The target is a DUF4382 domain-containing protein from Winogradskyella.

Target sequence: MKHLDLVKLFTFAFVIFLGTTSCSQDELSNGELSGVTVSLKTTSSDANDVFLEIDDVQVRISDDVDSLSSWVSLKTINSGTHNVSDLNDDLELMLVDQFEMASTYIYEIRLVLGDNNFLNINETLVSLDIEGAGSKTPSNLVETEFTANSVYNVVINLDLDQSISYNESEGMMTFNPRLYTEIRQIEY

Starting minibinder sequence: QRRRSPRFTEDDLRAMNRIADELRARGASRPEVREAIFDFLEEKFPEHLSNGYLYMLRRRDANRYQAI

In silico complex, binder last:
């Protein structure tokens, strides 16, 4: 249900694109569109490998935080489990590659995490428990207008050192995602 | 009493993601994809999964079983 509502909203935006291209391939079809690229970086001082399942990247386009239709999928190109501990200053994971969407105000961006999260410590694979410590959809308020005919470069920074901790009562590693988001507009 | 290091390689990561991608393409549910990933990990690293890891797998399945 939740993802199906987001798919409906995404399909509506896609139909807008198709409608504008059926008659012409000129600048008019891009007059109400903006482009978005999203990358993931991490900060880690630890040598352990951290694996996170990334399901999607989404933005909220409405002030109504409780409505599922407020969230729009940016249609990640790299869903799946990734070694995120290797994503440092010199290496970023591209999650969204110039996705075209209707020009609108963006309230919030979120990373949608899946179920398969773990790390490799001292030759042992250890599960990361998000449900005990944090949110599977960590987010940042960004409150930025994506203006027409512009491209936005978004970098999500995940602080692994502050996101991962040991829960002694459960004997498990927990994951409470700590994010910082940077957005830069590229002029056309 | 020697312990062998688990060698979770880039090829293992690609194999895991391929399993997930193929199941998603066939319309598999999230629990079905998760089960296949766990089966892959148990086959590859049977002696290097922590007791906490196995407990987390079972706890999550129990929490999602709502017919009981």
């Amino acid at each position: 249900m939740k993802h199906l509502d987001l798919v409906k909203l995404f399909t509506f935006a896609f139909v807008i694109f198709l409608g504008t291209t059926s008659c012409s391939q000129d600048e008019l079809s891009n007059g109400e569109l903006s482009g978005v690229t999203v990358s993931l970086k991490t900060t880690s001082s630890d040598a352990n490998d951290v694996f996170l399942e990334i399901d999607d990247v989404q933005v909220r386009i409405s002030d109504d935080v409780d409505s599922l239709s407020s969230w729009v999928s940016l249609k990640t190109i790299n869903s799946g489990t990734h070694n995120v501990s290797d994503l440092n200053d010199d290496l970023e994971l591209m999650l969204v590659d110039q996705f075209e969407m209707a020009s609108t105000y963006i309230y919030e961006i979120r990373l949608v995490l899946g179920d398969n999260n773990f790390l490799n410590i001292n030759e042992t694979l250890v599960s990361l428990d998000i449900e005990g410590a944090g949110s599977k959809t960590p987010s940042n308020l960004v409150e930025t207008e994506f203006t027409a005919n512009s491209v936005y470069n978004v970098v999500i920074n995940l602080d692994l050192d502050q996101s991962i901790s040991y829960n002694e009562s459960e004997g498990m590693m927990t994951f409470n995602p700590r994010l910082y988001t940077e957005i830069r507009q590229i002029e056309y | 009493q020697r312990r062998r290091s688990p060698r979770f390689t880039e090829d293992d990561l690609r194999a895991m993601n391929r399993i997930a991608d193929e199941l998603r393409a066939r319309g598999a549910s999230r629990p079905e994809v998760r089960e296949a990933i766990f089966d892959f990990l148990e086959e590859k690293f049977p002696e290097h999964l922590s007791n906490g890891y196995l407990y987390m797998l079972r706890r999550r399945d129990a929490n999602r079983y709502q017919a009981i």

All structures and binding effects described here came from computational prediction, and none was measured.

The first candidate changed the binder's asparagine 17 to glycine and serine 50 to glycine. Asn17, in helix 1, had rested on the target's Gly80 and Thr81 and hydrogen-bonded to the Thr81 backbone; loop residue Ser50 had paired backbones with target Leu125. The variant's predicted affinity decreased. It could not be placed reliably, perhaps because glycine removes side-chain contacts and loosens the backbone. The starting design remained the parent sequence, the best so far and the basis for further mutations.

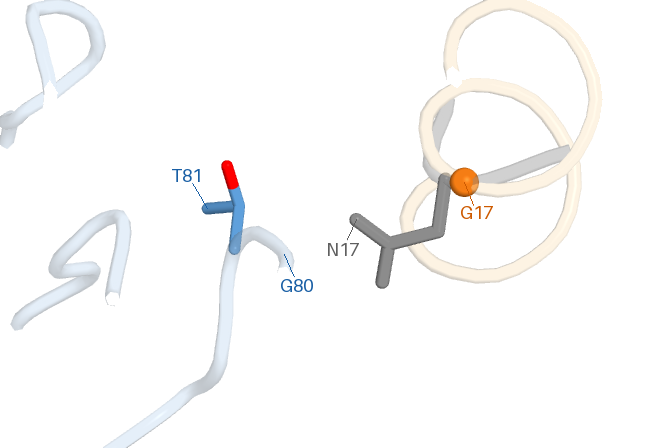
Asparagine 17 to glycine, overlaid on the parent's pose near Gly80 and Thr81, with the old side chain gray, the new orange and target residues blue. Only one of the repeated predictions is pictured each time, with dashes for its possible hydrogen bonds; some don't hold up in repeat predictions, and the text doesn't count them.

The next candidate changed arginine 3 to glutamine, methionine 16 to glutamine and asparagine 17 to histidine. Arg3 had no steady partner, while Met16 lay against the target's Thr81 and Phe118, beside Asn17. This variant was predicted to bind less avidly than the parent. No dependable complex emerged; a polar glutamine may suit the Phe118 ring poorly.

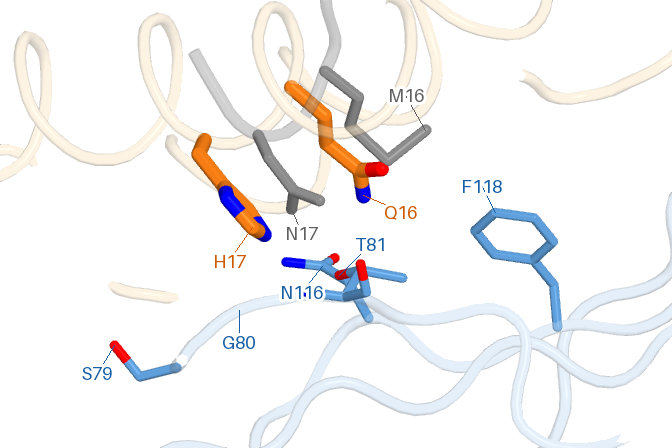
Asparagine 17 to histidine and methionine 16 to glutamine, near target Gly80, Thr81 and Phe118.

Proline 6 to arginine came with tyrosine 53 to serine and methionine 56 to tyrosine. Pro6 had grazed target Asn120; in helix 3, Tyr53 had covered target Val126 and Ser127, and Met56 had touched target Met172. The takeaway was that predicted binding deteriorated. The placement was uncertain, possibly because shrinking one helix 3 side chain and stiffening another spoiled the fit.

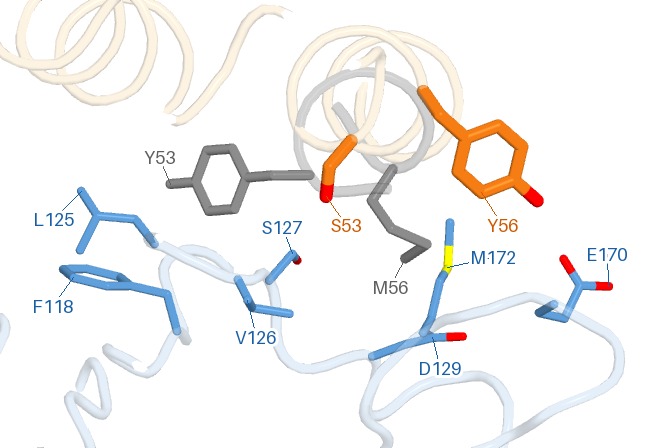
Tyrosine 53 to serine and methionine 56 to tyrosine, overlaid on the parent's pose near target Val126, Ser127 and Met172.

Another candidate combined proline 6 to threonine, phenylalanine 8 to methionine and leucine 49 to phenylalanine, all in loops. Pro6 had brushed the target's Asn120, Phe8 had met its Phe51 and Phe118, and Leu49 its Leu125. These mutations were predicted to make a much tighter binder, which became the parent sequence.

In a shifted pose, Thr6 hydrogen-bonded to target Asp49, Met8 lay on target Phe51 and Leu125, and Phe49 spanned target Phe118 and Leu125. The binder's Phe38 and Leu41 joined this hydrophobic cluster, while Tyr53 left target Val126 and Ser127. Fuller burial of the patch plausibly helped, though the three mutations shared the credit.

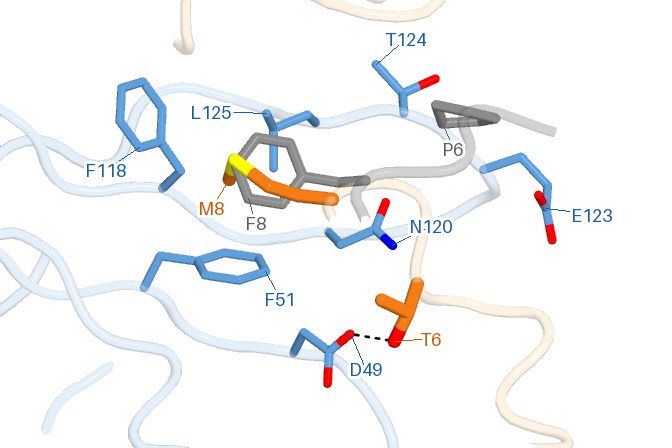
Phenylalanine 8 to methionine and proline 6 to threonine, near target Asp49, Phe51, Phe118 and Leu125.

Arginine 24 to glutamate was paired with phenylalanine 38 to methionine. Arg24 had formed a salt bridge with target Glu53, and Phe38, in helix 2, had pressed on target Phe118 and Ser127. The prediction flagged a possible large affinity loss. No credible pose was found. Glutamate would face a like charge, and methionine would remove a ring from the cluster.

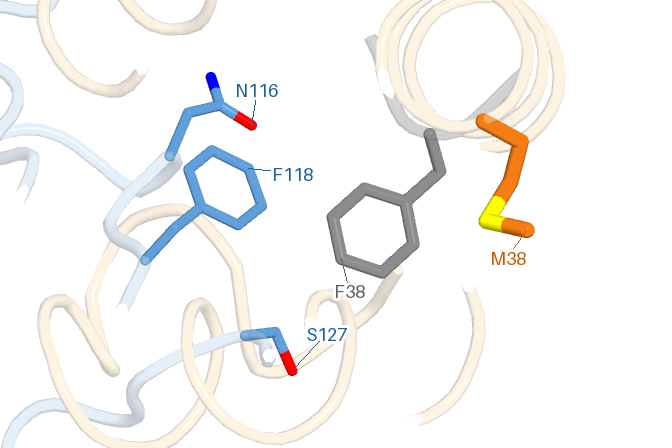
Phenylalanine 38 to methionine, overlaid on the parent's pose near target Asn116, Phe118 and Ser127.

One candidate returned phenylalanine 49 to leucine and changed glycine 52 to serine. Phe49 had bridged target Phe118 and Leu125, and the Gly52 backbone had hydrogen-bonded to target Ser127. The pair was predicted to be strongly detrimental to binding. The pose moved: Leu49 reached only Leu125, Ser52 had no lasting contact, and the binder's Phe38 lost its partners. The larger ring may have organized the cluster, although serine could also have crowded the target's strand.

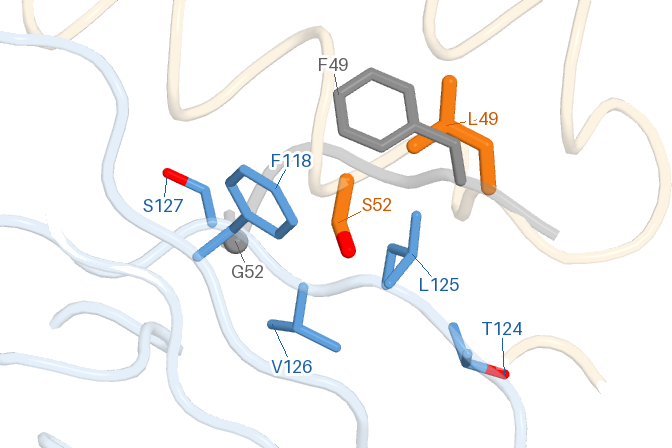
Phenylalanine 49 to leucine and glycine 52 to serine, near target Phe118, Leu125 and Ser127.

Alanine 28 to glycine accompanied histidine 48 to leucine. Ala28 had no steady partner, whereas loop residue His48 had hydrogen-bonded to the target's Glu123 backbone and paired backbones with its Leu125. The variant's predicted affinity decreased sharply. Its position was unresolved, perhaps partly because leucine's side chain cannot form hydrogen bonds.

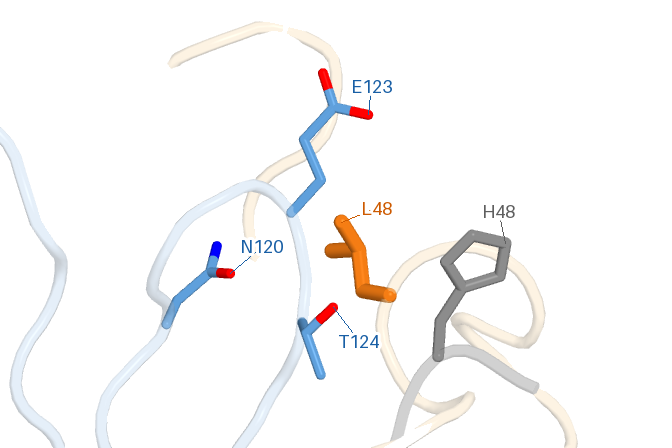
Histidine 48 to leucine, near target Asn120, Glu123 and Thr124.

Serine 5 to histidine, asparagine 17 to serine and tyrosine 53 to alanine came next. Ser5 had skimmed target Asp49, Asn120 and Glu123, Tyr53 had grazed target Met172, and Asn17 still held the target's Thr81 backbone. This variant was expected to bind far less avidly than the parent. It had no trustworthy pose. Asn17 had the firmest contacts, making its replacement the main suspect.

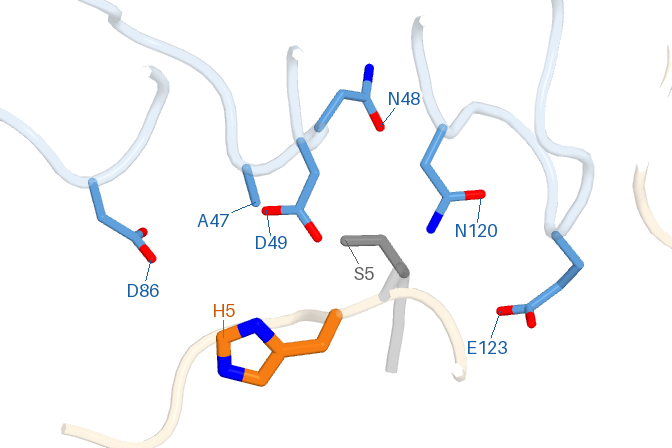
Serine 5 to histidine, overlaid on the parent's pose near target Asp49, Asn120 and Glu123.

A further candidate changed arginine 30 to phenylalanine and tyrosine 55 to glutamate. Arg30, in helix 2, had formed a salt bridge with target Asp115, close to the like-charged Lys136. Tyr55 had covered the target's Ile121, Thr124 and Val126 and hydrogen-bonded to its Asn122. Predicted binding deteriorated greatly, and no complex was modelled convincingly. Losing the salt bridge and putting a charge on a largely nonpolar surface could both have hurt.

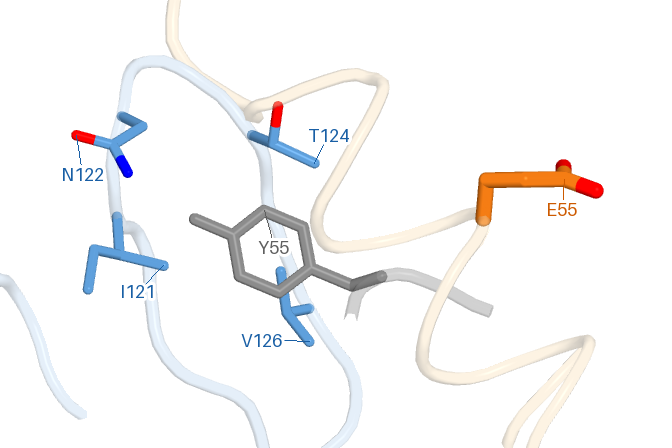
Tyrosine 55 to glutamate, overlaid on the parent's pose near target Ile121, Asn122, Thr124 and Val126.

Arginine 30 to valine was combined with phenylalanine 49 to aspartate, at the positions facing target Asp115 and the Phe118–Leu125 patch, respectively. Together they were computed to make a much looser binder. The pose was undetermined. Valine cannot form a salt bridge, and burying aspartate among hydrophobic groups would strip away its water with little in return.

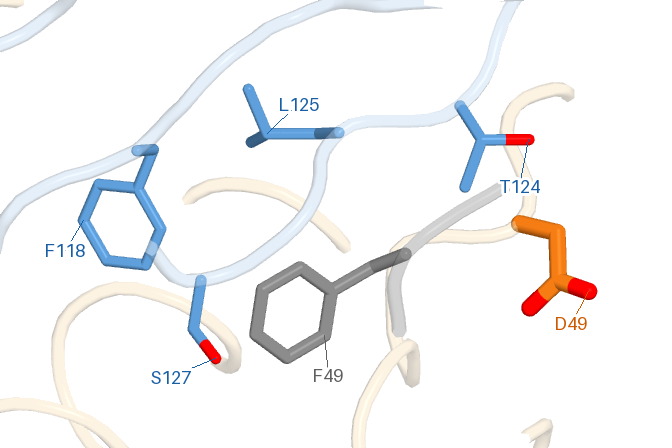
Phenylalanine 49 to aspartate, overlaid on the parent's pose near target Phe118 and Leu125.

Arginine 3 to glutamate, leucine 13 to methionine and arginine 60 to phenylalanine formed another candidate. Arg3 had been free, Leu13 had sat on target Phe51 and Thr81, and Arg60 had brushed target Glu170 and Gly171. A possible loss of predicted affinity was flagged. In an altered pose, Glu3 stayed free, Met13 added target His82, and Phe60 reached target Ile121, Tyr166 and Met173. However, the binder's Met56 lost target Tyr166 and Gly171, so the new ring may simply have displaced useful packing.

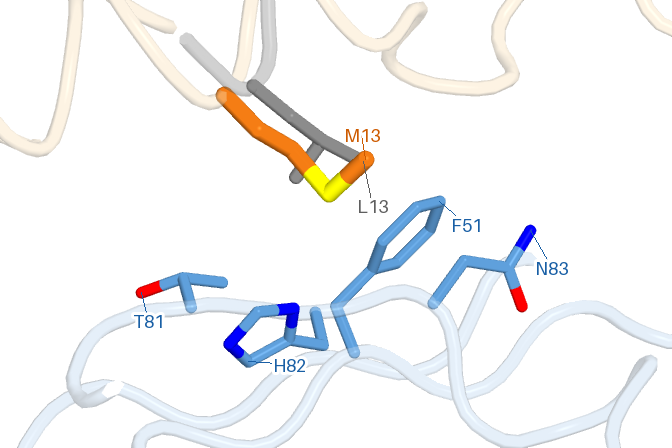
Leucine 13 to methionine, near target Phe51, Thr81, His82 and Asn83.

Threonine 6 to isoleucine was tested with methionine 56 to glutamine. Thr6 had hydrogen-bonded to target Asp49, and Met56 had nestled among target Tyr166, Gly171, Met172 and Met173. The combination was predicted to be detrimental to binding. Ile6 instead touched target Glu123 and made a backbone hydrogen bond to target Asn120, while Gln56 held nothing steadily. Glutamine resembles methionine in length but was probably too polar for this site.

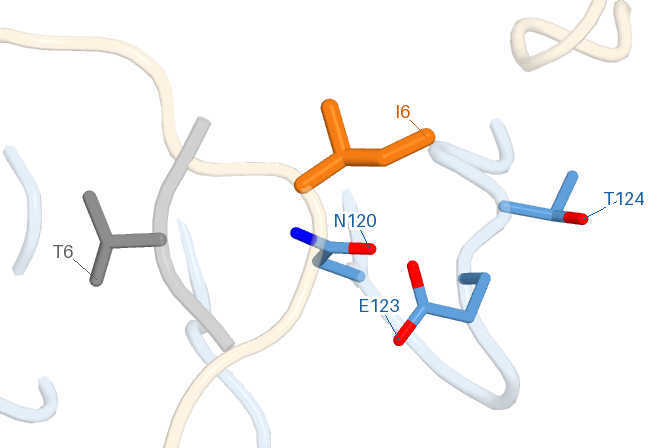
Threonine 6 to isoleucine near target Asn120, Glu123 and Thr124, with the parent overlaid on the new pose.

The following candidate changed leucine 13 to lysine, asparagine 17 to phenylalanine and arginine 60 to histidine. Leu13 and Asn17 had flanked target Thr81, while Arg60 had lightly touched target Glu170 and Gly171. The variant's predicted affinity fell steeply. No reliable arrangement appeared; lysine would bring charge against target Phe51, and phenylalanine lacks asparagine's hydrogen-bonding amide.

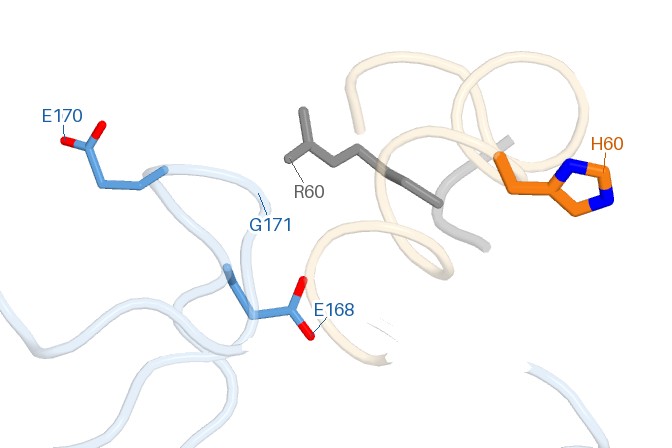
Arginine 60 to histidine, overlaid on the parent's pose near target Glu168, Glu170 and Gly171.

Arginine 4 to histidine joined asparagine 17 to tyrosine and glycine 52 to phenylalanine. Arg4 had no steady partner, Asn17 had met target Gly80 and Thr81, and Gly52 had bonded to target Ser127. This variant was predicted to bind much less avidly than the parent. It could not be positioned with confidence, possibly because two bulky rings landed where the chains approached closely.

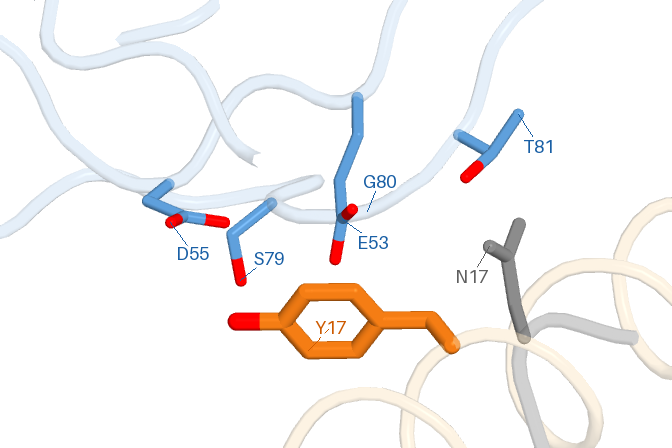
Asparagine 17 to tyrosine, near target Ser79, Gly80 and Thr81.

Glycine 27 to threonine was paired with serine 50 to glutamine. Gly27 lay in a loop without steady target contact, and Ser50 had paired backbones with target Leu125 and Ser127. The takeaway was a large deterioration in predicted binding, with no settled pose. The contacts did not explain this, since glutamine retains those backbone groups; either mutation might have disturbed its loop's shape.

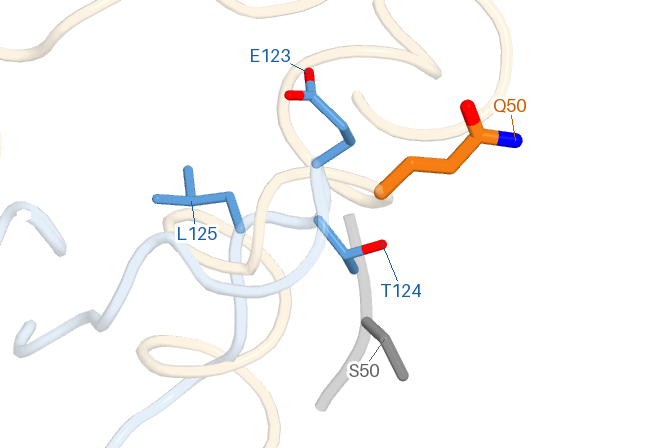
Serine 50 to glutamine, overlaid on the parent's pose near target Glu123, Thr124 and Leu125.

Arginine 7 to threonine came with isoleucine 37 to valine. Loop residue Arg7 had leaned on target Glu123 and hydrogen-bonded to its backbone, and Ile37, in helix 2, had touched target Asn116 and Phe118. The pair was expected to make a much tighter binder, which became the parent sequence.

Thr7 hydrogen-bonded to target Asp49, and Val37 kept both of isoleucine's partners. Elsewhere, the binder's Met8 gained target Phe118, while its Met56 and Arg59 reached target Glu168. The smaller side chains may have let the binder settle more closely, though neither was tested alone.

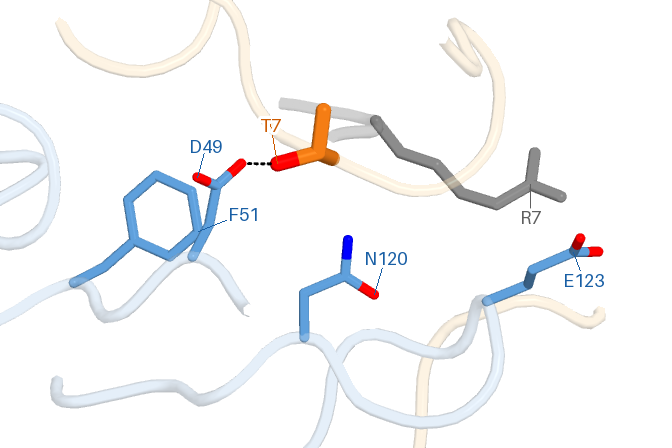
Arginine 7 to threonine, near target Asp49, Phe51, Asn120 and Glu123.

Another candidate changed arginine 2 to proline, asparagine 63 to arginine and alanine 67 to glycine. Only Asn63 had touched the target, lightly, at Glu168 and Ser169. The prediction flagged a possible large affinity loss. None of the new residues made steady contact, but the pose shifted and the binder's Arg34 lost a salt bridge to target Asp129. The cause was presumably indirect, perhaps glycine weakening the end of helix 3.

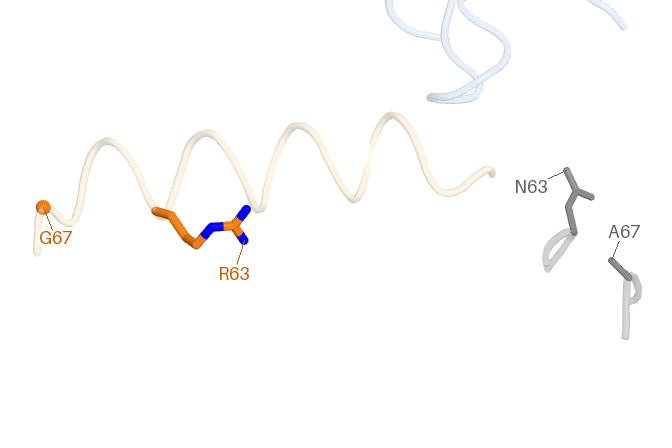
Asparagine 63 to arginine and alanine 67 to glycine, with the parent overlaid on the new pose and no target residue close enough to draw.

Histidine 48 to leucine was then combined with alanine 67 to glycine. His48 had bonded to the backbones of target Glu123 and Leu125, while Ala67 had no steady partner. These mutations were predicted to be strongly detrimental to binding. Leu48 kept the Leu125 pairing but lost the Glu123 bond, and in the shifted pose the binder's Met8 and Met16 left target Phe118. Histidine's polar ring may have steadied the loop, but both mutations had appeared in earlier losing candidates, so blame remained divided.

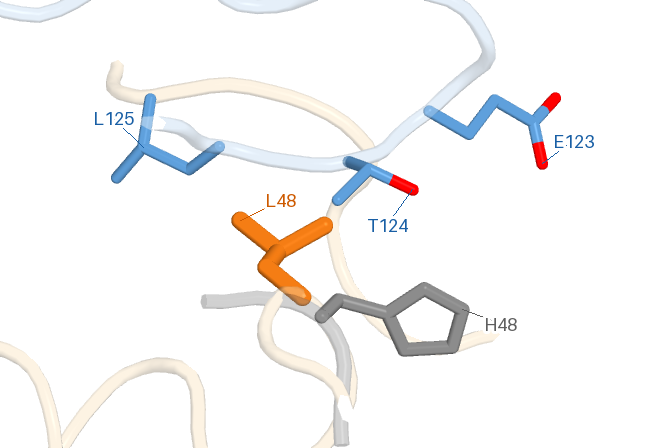
Histidine 48 to leucine, near target Glu123, Thr124 and Leu125.

The best design overall carried proline 6 to threonine, arginine 7 to threonine, phenylalanine 8 to methionine, isoleucine 37 to valine and leucine 49 to phenylalanine. It was predicted to bind far better than the start, with a confidently modelled interface.

Final sequence: QRRRSTTMTEDDLRAMNRIADELRARGASRPEVREAVFDFLEEKFPEHFSNGYLYMLRRRDANRYQAI

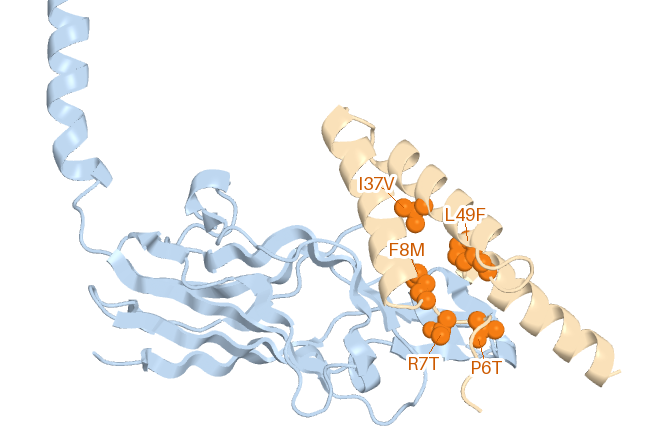
The final complex, with the target pale blue, the binder pale orange and side chains that differ from the start as orange spheres.

The predictions favored hydrophobic cover over the target's Phe51, Phe118 and Leu125, supplied by the binder's Met8, Leu13, Met16, Val37, Leu41 and aromatic residues at 38, 45 and 49. Beside this core, they favored backbone pairing with target Leu125 and Ser127, with histidine at binder position 48, serine at 50 and glycine at 52. Helix 3 did best with Tyr55 over target Ile121 and Val126, and Met56 against target Tyr166 and Met173.

Around the rim, the preferred binder had a threonine reaching target Asp49, asparagine at 17 for the target's Thr81 backbone, and arginines at 24, 30, 34 and 59 facing target Glu53, Asp115, Asp129 and Glu168, respectively. Because mutations always came in groups, these individual preferences remained inferences. The predictions argued against charged or polar groups on the hydrophobic patches, bulk where the backbones meet, removing salt bridges, and assuming that residues without target contacts can be changed freely.